Scientist: The target is stage III sporulation protein AB from an uncultured Blautia species, possibly just one domain: MLKVTGLVLILTAAVGTGYSISRELSLREKNLRQYLMLIISLKGEIRYGNSSLAEAFQRTVPRLQGPFRELAEKLAKELGSVEGITLEQLLCGKHSAEIKNMHVTAEEQKFICSLGSRMGYLDRETEVRQLELYEEELKRHIEEIHTTIPSKKKIYRTLGIMGGFLMVILLW

The starting design is a 64-residue minibinder: DEEIKLLIKLLKAQIAMFEKMEKKIEKEAKKGNPEEAKKAKIKLKIIKMQKKYLKKVIAELEQD

In silico complex, binder last:
């Protein structure tokens, strides 16, 4: 009785871990697509508006969902109210843990953080051009992960299921 | 991609582990009493099903 309960718990944990990792991969792609929406919206606000950076972020908020909506709200508030704070400091420092919790890779986090170095030019046309290049890099990356994520999800689910059964057989 | 290749290697390692267990259980089934042989037969059936599924998954991934 106790042994059977323990084996069931082991199997459930292993399968659950595999599916949890698979879910995190789906969330990663979803969150990066929301970040792309943020960049597209931000570019539009800078191109056609006379908005400050804080106002531009505030105007992107209604177009976003999930964690990047919350991040955009925080950025808009902090850029508008905290003296001397830069977008780079917020993305690379203050909110870096929040970005990490969006299930992105370290390289993706560095890319998100780099937005601050792509901004701050004196003229609007240069800023828009930098955002267009940034957007294109992000789009290429998202398409690359879009093609690989189904395979990774399948592998992690299979590893969880098979690893769980392996442990059950070993201990039974 | 490097990550996918590593993950496929892990799946192949699981097959190798199942093969080792299969051989061990086959040896134990020959020595054992009727209850041990019955338990071993069930384990072997499960292992064979799992190996078949793993080989199918690996084949699909390598084809892509």
């Amino acid at each position: 009785m106790l042994k059977v309960t323990g084996l069931v718990l082991i199997l459930t944990a292993a399968v659950g871990t595999g599916y949890s990792i698979s879910r995190e991969l789906s969330l990663r792609e979803k969150n990066l697509r929301q970040y792309l929406m943020l960049i597209i919206s931000l570019k539009g606000e800078i191109r056609y508006g006379n908005s400050s950076l804080a106002e531009a972020f505030q105007r992107t908020v209604p177009r976003l969902q999930g964690p990047f909506r919350e991040l955009a709200e925080k950025l808009a508030k902090e850029l508008g109210s905290v003296e001397g704070i830069t977008l780079e400091q917020l993305l690379c420092g203050k909110h870096s843990a929040e970005i990490k919790n969006m299930h992105v890779t370290a390289e993706e986090q560095k890319f998100i953080c780099s937005l601050g170095s792509r901004m701050g030019y004196l003229d609007r046309e240069t800023e828009v051009r930098q955002l267009e290049l940034y957007e294109e890099e992000l789009k290429r990356h998202i398409e690359e992960i879009h093609t690989t994520i189904p395979s990774k999800k399948k592998i992690y689910r299979t590893l969880g299921i098979m690893g769980g059964f392996l442990m059950v057989i070993l201990l039974w | 991609d490097e990550e996918i290749k590593l993950l496929i290697k892990l799946l192949k390692a699981q097959i190798a582990m199942f093969e080792k267990m299969e051989k061990k259980i086959e040896k134990e089934a020959k020595k054992g009493n009727p209850e041990e042989a019955k338990k071993a037969k069930i384990k072997l059936k499960i292992i064979k099903m799992q190996k078949k599924y793993l080989k199918k998954v690996i084949a699909e991934l390598e084809q892509d």

Where do they meet?

Colleague: Two binder helices lie along the target's helical stretch from Thr148 to Leu170 and reach Trp172 in a loop. The surface is largely hydrophobic, with Lys152 and Lys154 near one end. All structures and outcomes here are computed, not measured in an assay.

Scientist: What happens with phenylalanine in place of the binder's Leu7 and glutamine in place of Ile47?

Colleague: The variant is expected to reduce affinity. Leu7 packs against the target's Ile155 and Tyr156, and Ile47 against Ile169. No reliable pose emerges for the variant, so extra bulk at 7 and polarity at 47 are only possible causes.

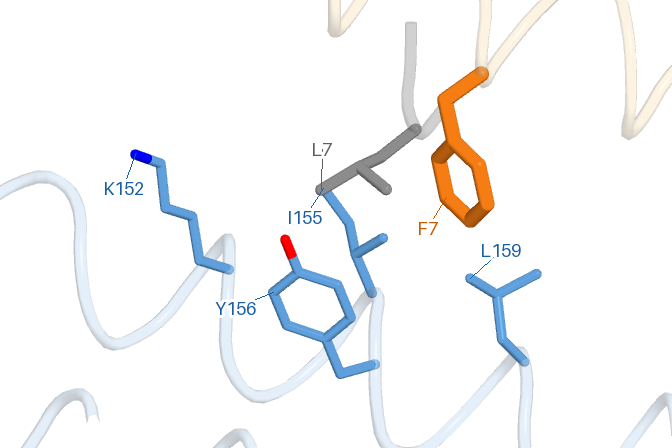
Phenylalanine in place of Leu7 near target Ile155 and Tyr156, with old side chains gray, new ones orange and target residues blue. Dashes in these pictures mark polar contacts in a single prediction; the text goes by what most predictions agree on, which may be fewer bonds.

Scientist: And aspartate for Glu3, with histidine for Leu54?

Colleague: Predicted affinity falls, and the placement is uncertain. Glu3 normally forms a salt bridge with the target's Lys152 and a hydrogen bond with Tyr156, while Leu54 rests on Met162. Aspartate has less reach, and histidine may suit methionine poorly.

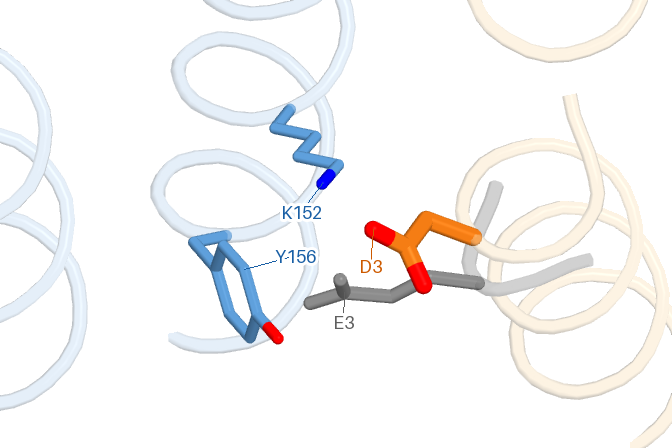
Aspartate in place of Glu3, overlaid on the baseline pose near target Lys152 and Tyr156.

Scientist: What about tyrosine in place of Phe18 and leucine in place of Ala29?

Colleague: This pair is expected to enhance affinity and becomes the baseline, the design that variants are built on and compared with. Tyr18 keeps phenylalanine's packing on the target's Leu166 and adds hydrogen bonds to the backbone of Met162 and Leu166. Neither residue at 29 steadily touches the target, so the hydroxyl is a plausible cause, though it isn't tested alone.

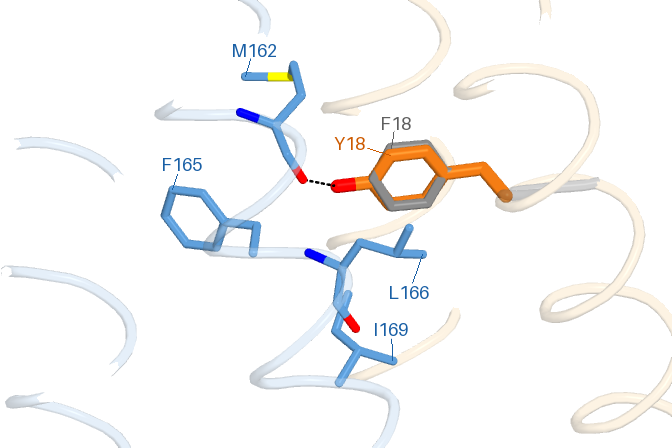
Tyrosine in place of Phe18 near target Met162 and Leu166.

Scientist: Suppose glutamate replaces Leu7 and isoleucine replaces Leu11.

Colleague: That is expected to reduce affinity sharply, with no dependable pose. Both leucines cover the target's Ile155, and Leu11 also meets Thr158 and Leu159. Burying a charge there is probably costly, and isoleucine's branching may fit less well.

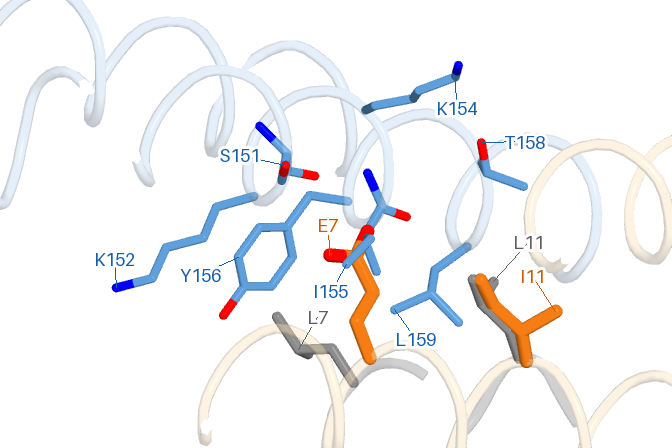
Glutamate in place of Leu7 and isoleucine in place of Leu11, overlaid on the baseline pose near target Ile155 and Leu159.

Scientist: How about arginine for Leu7 and lysine for Ile46?

Colleague: A large loss of affinity is predicted, and the binder has no clear placement. Both mutations put positive charge where hydrocarbon meets the target, at Ile155 and Tyr156 for position 7 and Ile169 for 46. Nearby target lysines might also repel the arginine.

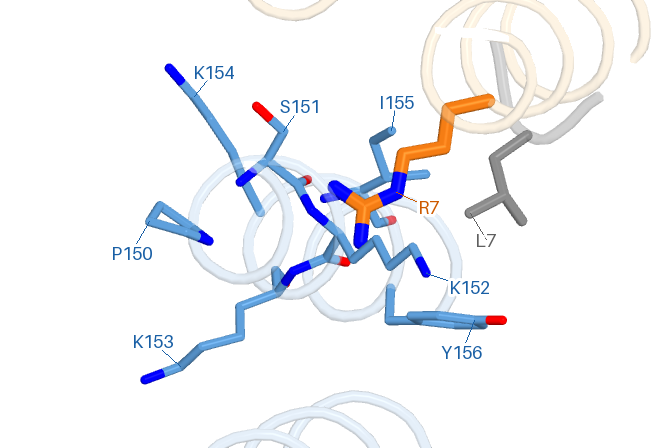
Arginine in place of Leu7, overlaid on the baseline pose near target Lys152, Ile155 and Tyr156.

Scientist: Glutamine in place of Glu3, and proline in place of Ile42?

Colleague: Expected affinity drops steeply, leaving no trustworthy pose. Glutamine lacks the charge for Glu3's salt bridge to the target's Lys152. Proline, which cannot donate a backbone hydrogen bond, may distort the second helix where Ile42 meets Trp172.

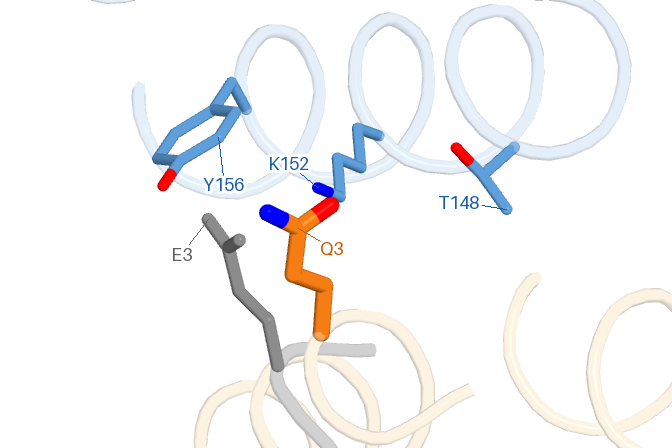
Glutamine in place of Glu3, overlaid on the baseline pose near target Lys152 and Tyr156.

Scientist: What do arginine for Gln50 and methionine for Leu54 do?

Colleague: They are expected to reduce affinity greatly. Both original residues lie against the target's Met162, and Gln50 also touches Phe165. A long, charged arginine may be hard to accommodate, but without a credible pose that remains an inference.

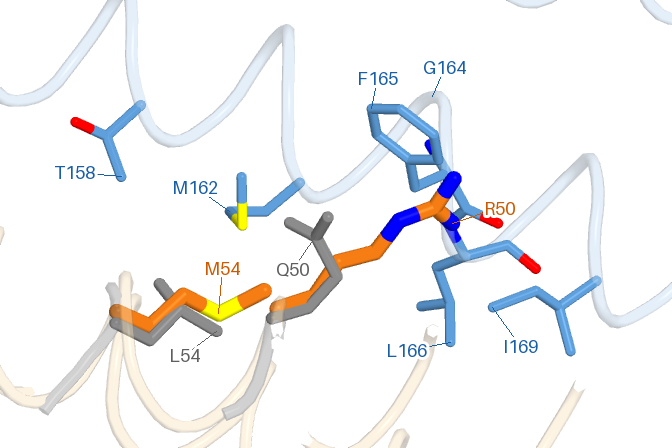
Arginine in place of Gln50 and methionine in place of Leu54, overlaid on the baseline pose near target Met162 and Phe165.

Scientist: And leucine in place of Ile42, with proline in place of Glu60?

Colleague: Predicted affinity hardly moves, so the baseline stays. Leucine takes over isoleucine's contact with the target's Trp172. Pro60 gives up the salt bridge to Lys154, which seems dispensable, and proline may be less disruptive so near the helix end.

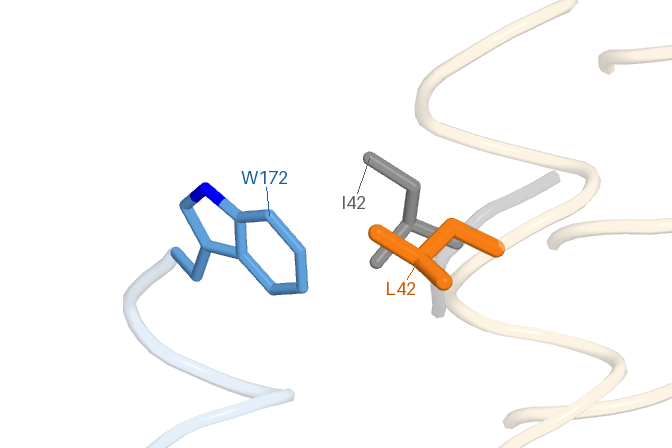
Leucine in place of Ile42 beside target Trp172.

Scientist: What if histidine replaces Leu7 and phenylalanine replaces Ile42?

Colleague: The variant is expected to bind far more weakly, and its pose is unresolved. Rings replace aliphatic side chains against the target's Ile155 and Tyr156 at one end and Trp172 at the other. Every replacement of Leu7 so far accompanies a loss, suggesting leucine's shape and hydrophobicity matter, although a second mutation is always present.

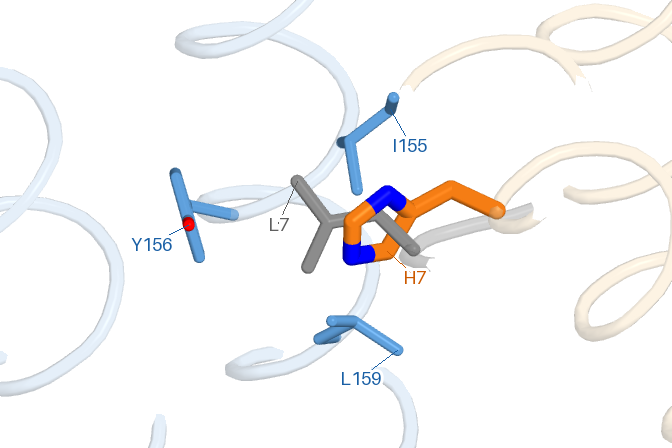
Histidine in place of Leu7 near target Ile155, Tyr156 and Leu159.

Scientist: How does methionine for Leu10 fare with glutamine for Asp64?

Colleague: Together they are expected to enhance affinity, and both enter the baseline. Met10 packs on the target's Leu159, as leucine does. Asp64 has no steady contact, whereas the longer, neutral Gln64 hydrogen-bonds to Ser151. The binder's Asp1 also regains a salt bridge to Lys152 that is missing from the previous baseline. Either mutation could be responsible.

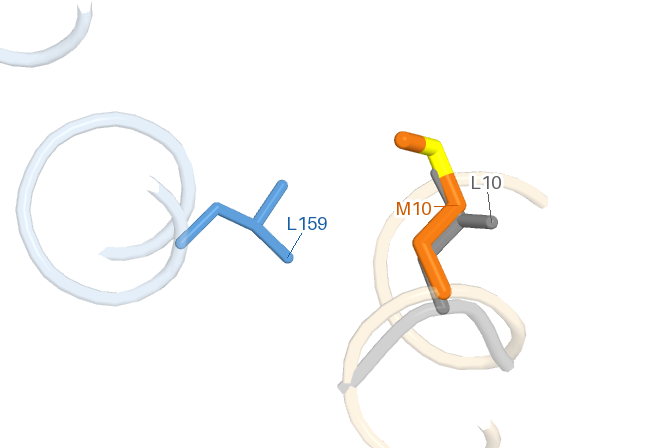
Methionine in place of Leu10 beside target Leu159.

Scientist: Now valine in place of Met10 and methionine in place of Lys39?

Colleague: Predicted affinity falls a long way. The new residues still touch the target's Leu159 and Trp172, respectively, but Asp1 loses its salt bridge and the binder's Gln14 loses its hydrogen bond to the Leu159 backbone. Valine, short and less favorable in helices, may shift how the first helix sits.

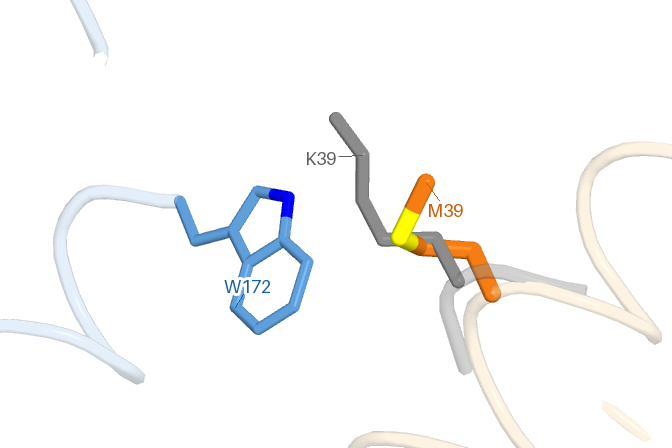
Methionine in place of Lys39 beside target Trp172.

Scientist: And leucine for Met17, with aspartate for Lys39?

Colleague: These are expected to reduce affinity. Leu17 preserves the contact with the target's Leu166. However, Asp39 only grazes Trp172, which lysine's long chain lies against, and the binder's Lys43 loses its hydrogen bond to that tryptophan's backbone. A looser hold there may explain the loss.

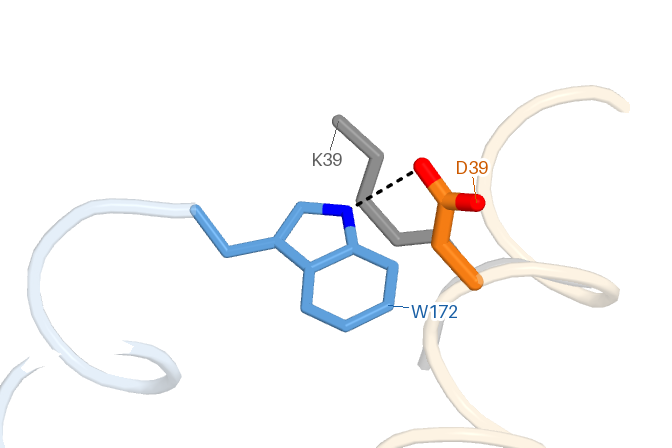
Aspartate in place of Lys39 beside target Trp172.

Scientist: What about methionine in place of Ile46 and asparagine in place of Gln50?

Colleague: Affinity is predicted to rise, and this variant becomes the baseline. Met46 retains isoleucine's contact with the target's Ile169 and also reaches Phe165. The shorter Asn50 releases Phe165 but stays on Met162. The two may be complementary, handing an aromatic surface from a polar side chain to a hydrophobic one.

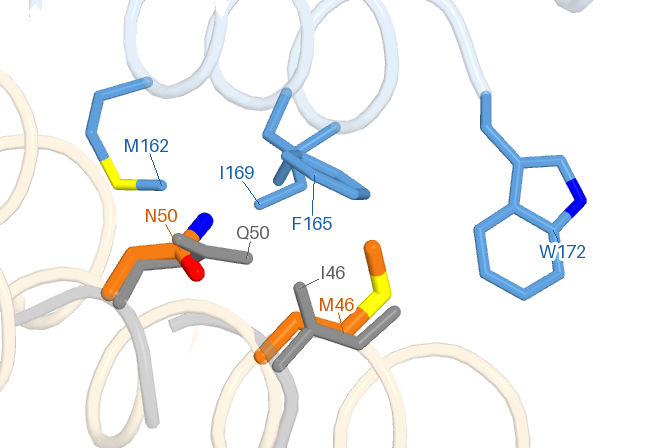
Methionine in place of Ile46 and asparagine in place of Gln50 near target Met162, Phe165 and Ile169.

Scientist: Suppose aspartate replaces Glu3 and methionine replaces Ile42.

Colleague: Expected affinity is about level, and neither is kept. Met42 still meets the target's Trp172. Asp3 retains the Lys152 salt bridge but misses Tyr156, and Asp1's bridge disappears. This tolerance points toward His54 in the earlier Asp3 variant's loss, though the baselines differ.

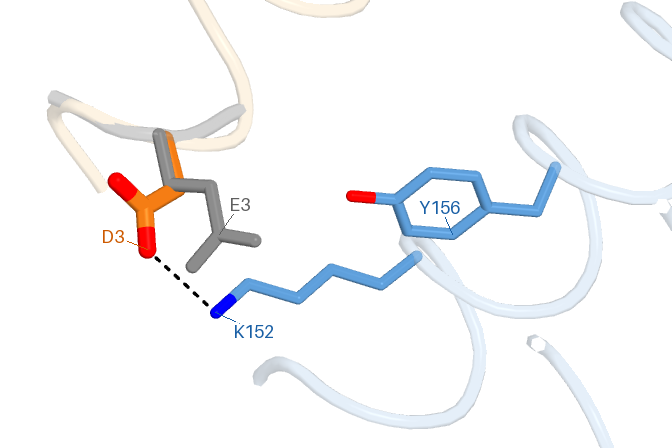
Aspartate in place of Glu3 near target Lys152 and Tyr156.

Scientist: What of tyrosines in place of both Gln14 and Leu61?

Colleague: No real change in affinity is predicted, so the baseline holds. Tyr14 keeps glutamine's hydrogen bond to the target's Leu159 backbone and adds packing on Gly163. Tyr61 loses leucine's contacts with Ser151 and Ile155, and Gln64's hydrogen bond goes too. Gains and losses may cancel.

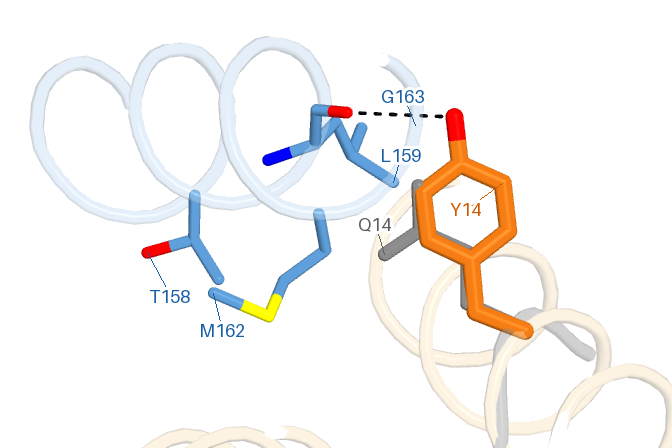
Tyrosine in place of Gln14 near target Leu159, Met162 and Gly163.

Scientist: And asparagines for both Ile25 and Glu60?

Colleague: Affinity is expected to stay much the same, and the pair isn't adopted. Ile25 only brushes the target's Ile169, and neither asparagine makes a steady contact. Once more, losing the Lys154 salt bridge appears to cost little.

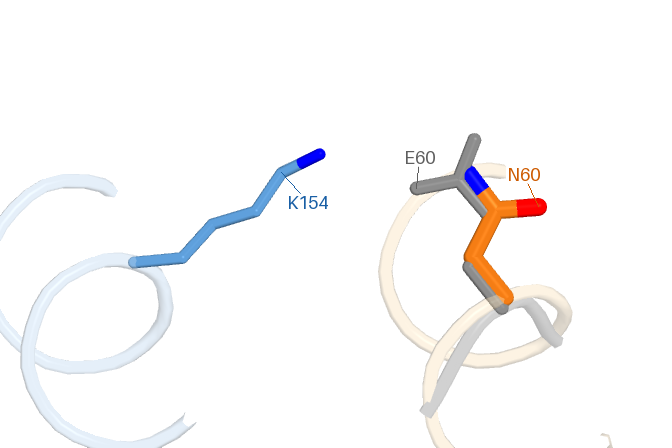
Asparagine in place of Glu60 near target Lys154.

Scientist: Which design comes out best overall?

Colleague: The one carrying Met10, Tyr18, Leu29, Met46, Asn50 and Gln64. Its interface is confidently modelled, and its predicted affinity is far above the starting design's: DEEIKLLIKMLKAQIAMYEKMEKKIEKELKKGNPEEAKKAKIKLKMIKMNKKYLKKVIAELEQQ

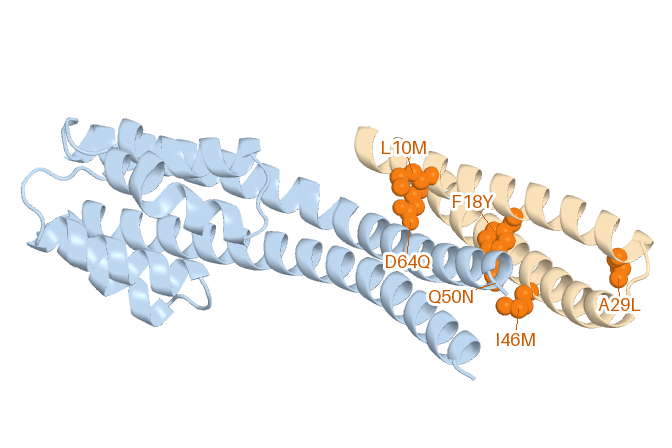
The final complex, with the target pale blue, the binder pale orange and the mutated side chains as orange spheres.

Scientist: So what does this target want from a binder?

Colleague: The predictions favor a continuous hydrophobic face, with the caveat that every mutation comes paired with another. Binder Leu7, Met10 and Leu11 cover the target's Ile155, Tyr156 and Leu159. Met46, Ile47 and Leu54, with a small neutral residue at 50, cover Met162, Phe165 and Ile169.

They also favor hydrogen bonds to the target's backbone from positions 14 and 18, an acid at 3 facing Lys152, and glutamine at 64 near Ser151. Around Trp172, they favor keeping Lys39 and Lys43, with isoleucine, leucine or methionine at 42. Position 60 seems permissive. They disfavor rings or charges at 7, positive charges at 46 or 50, valine at 10 and proline at 42.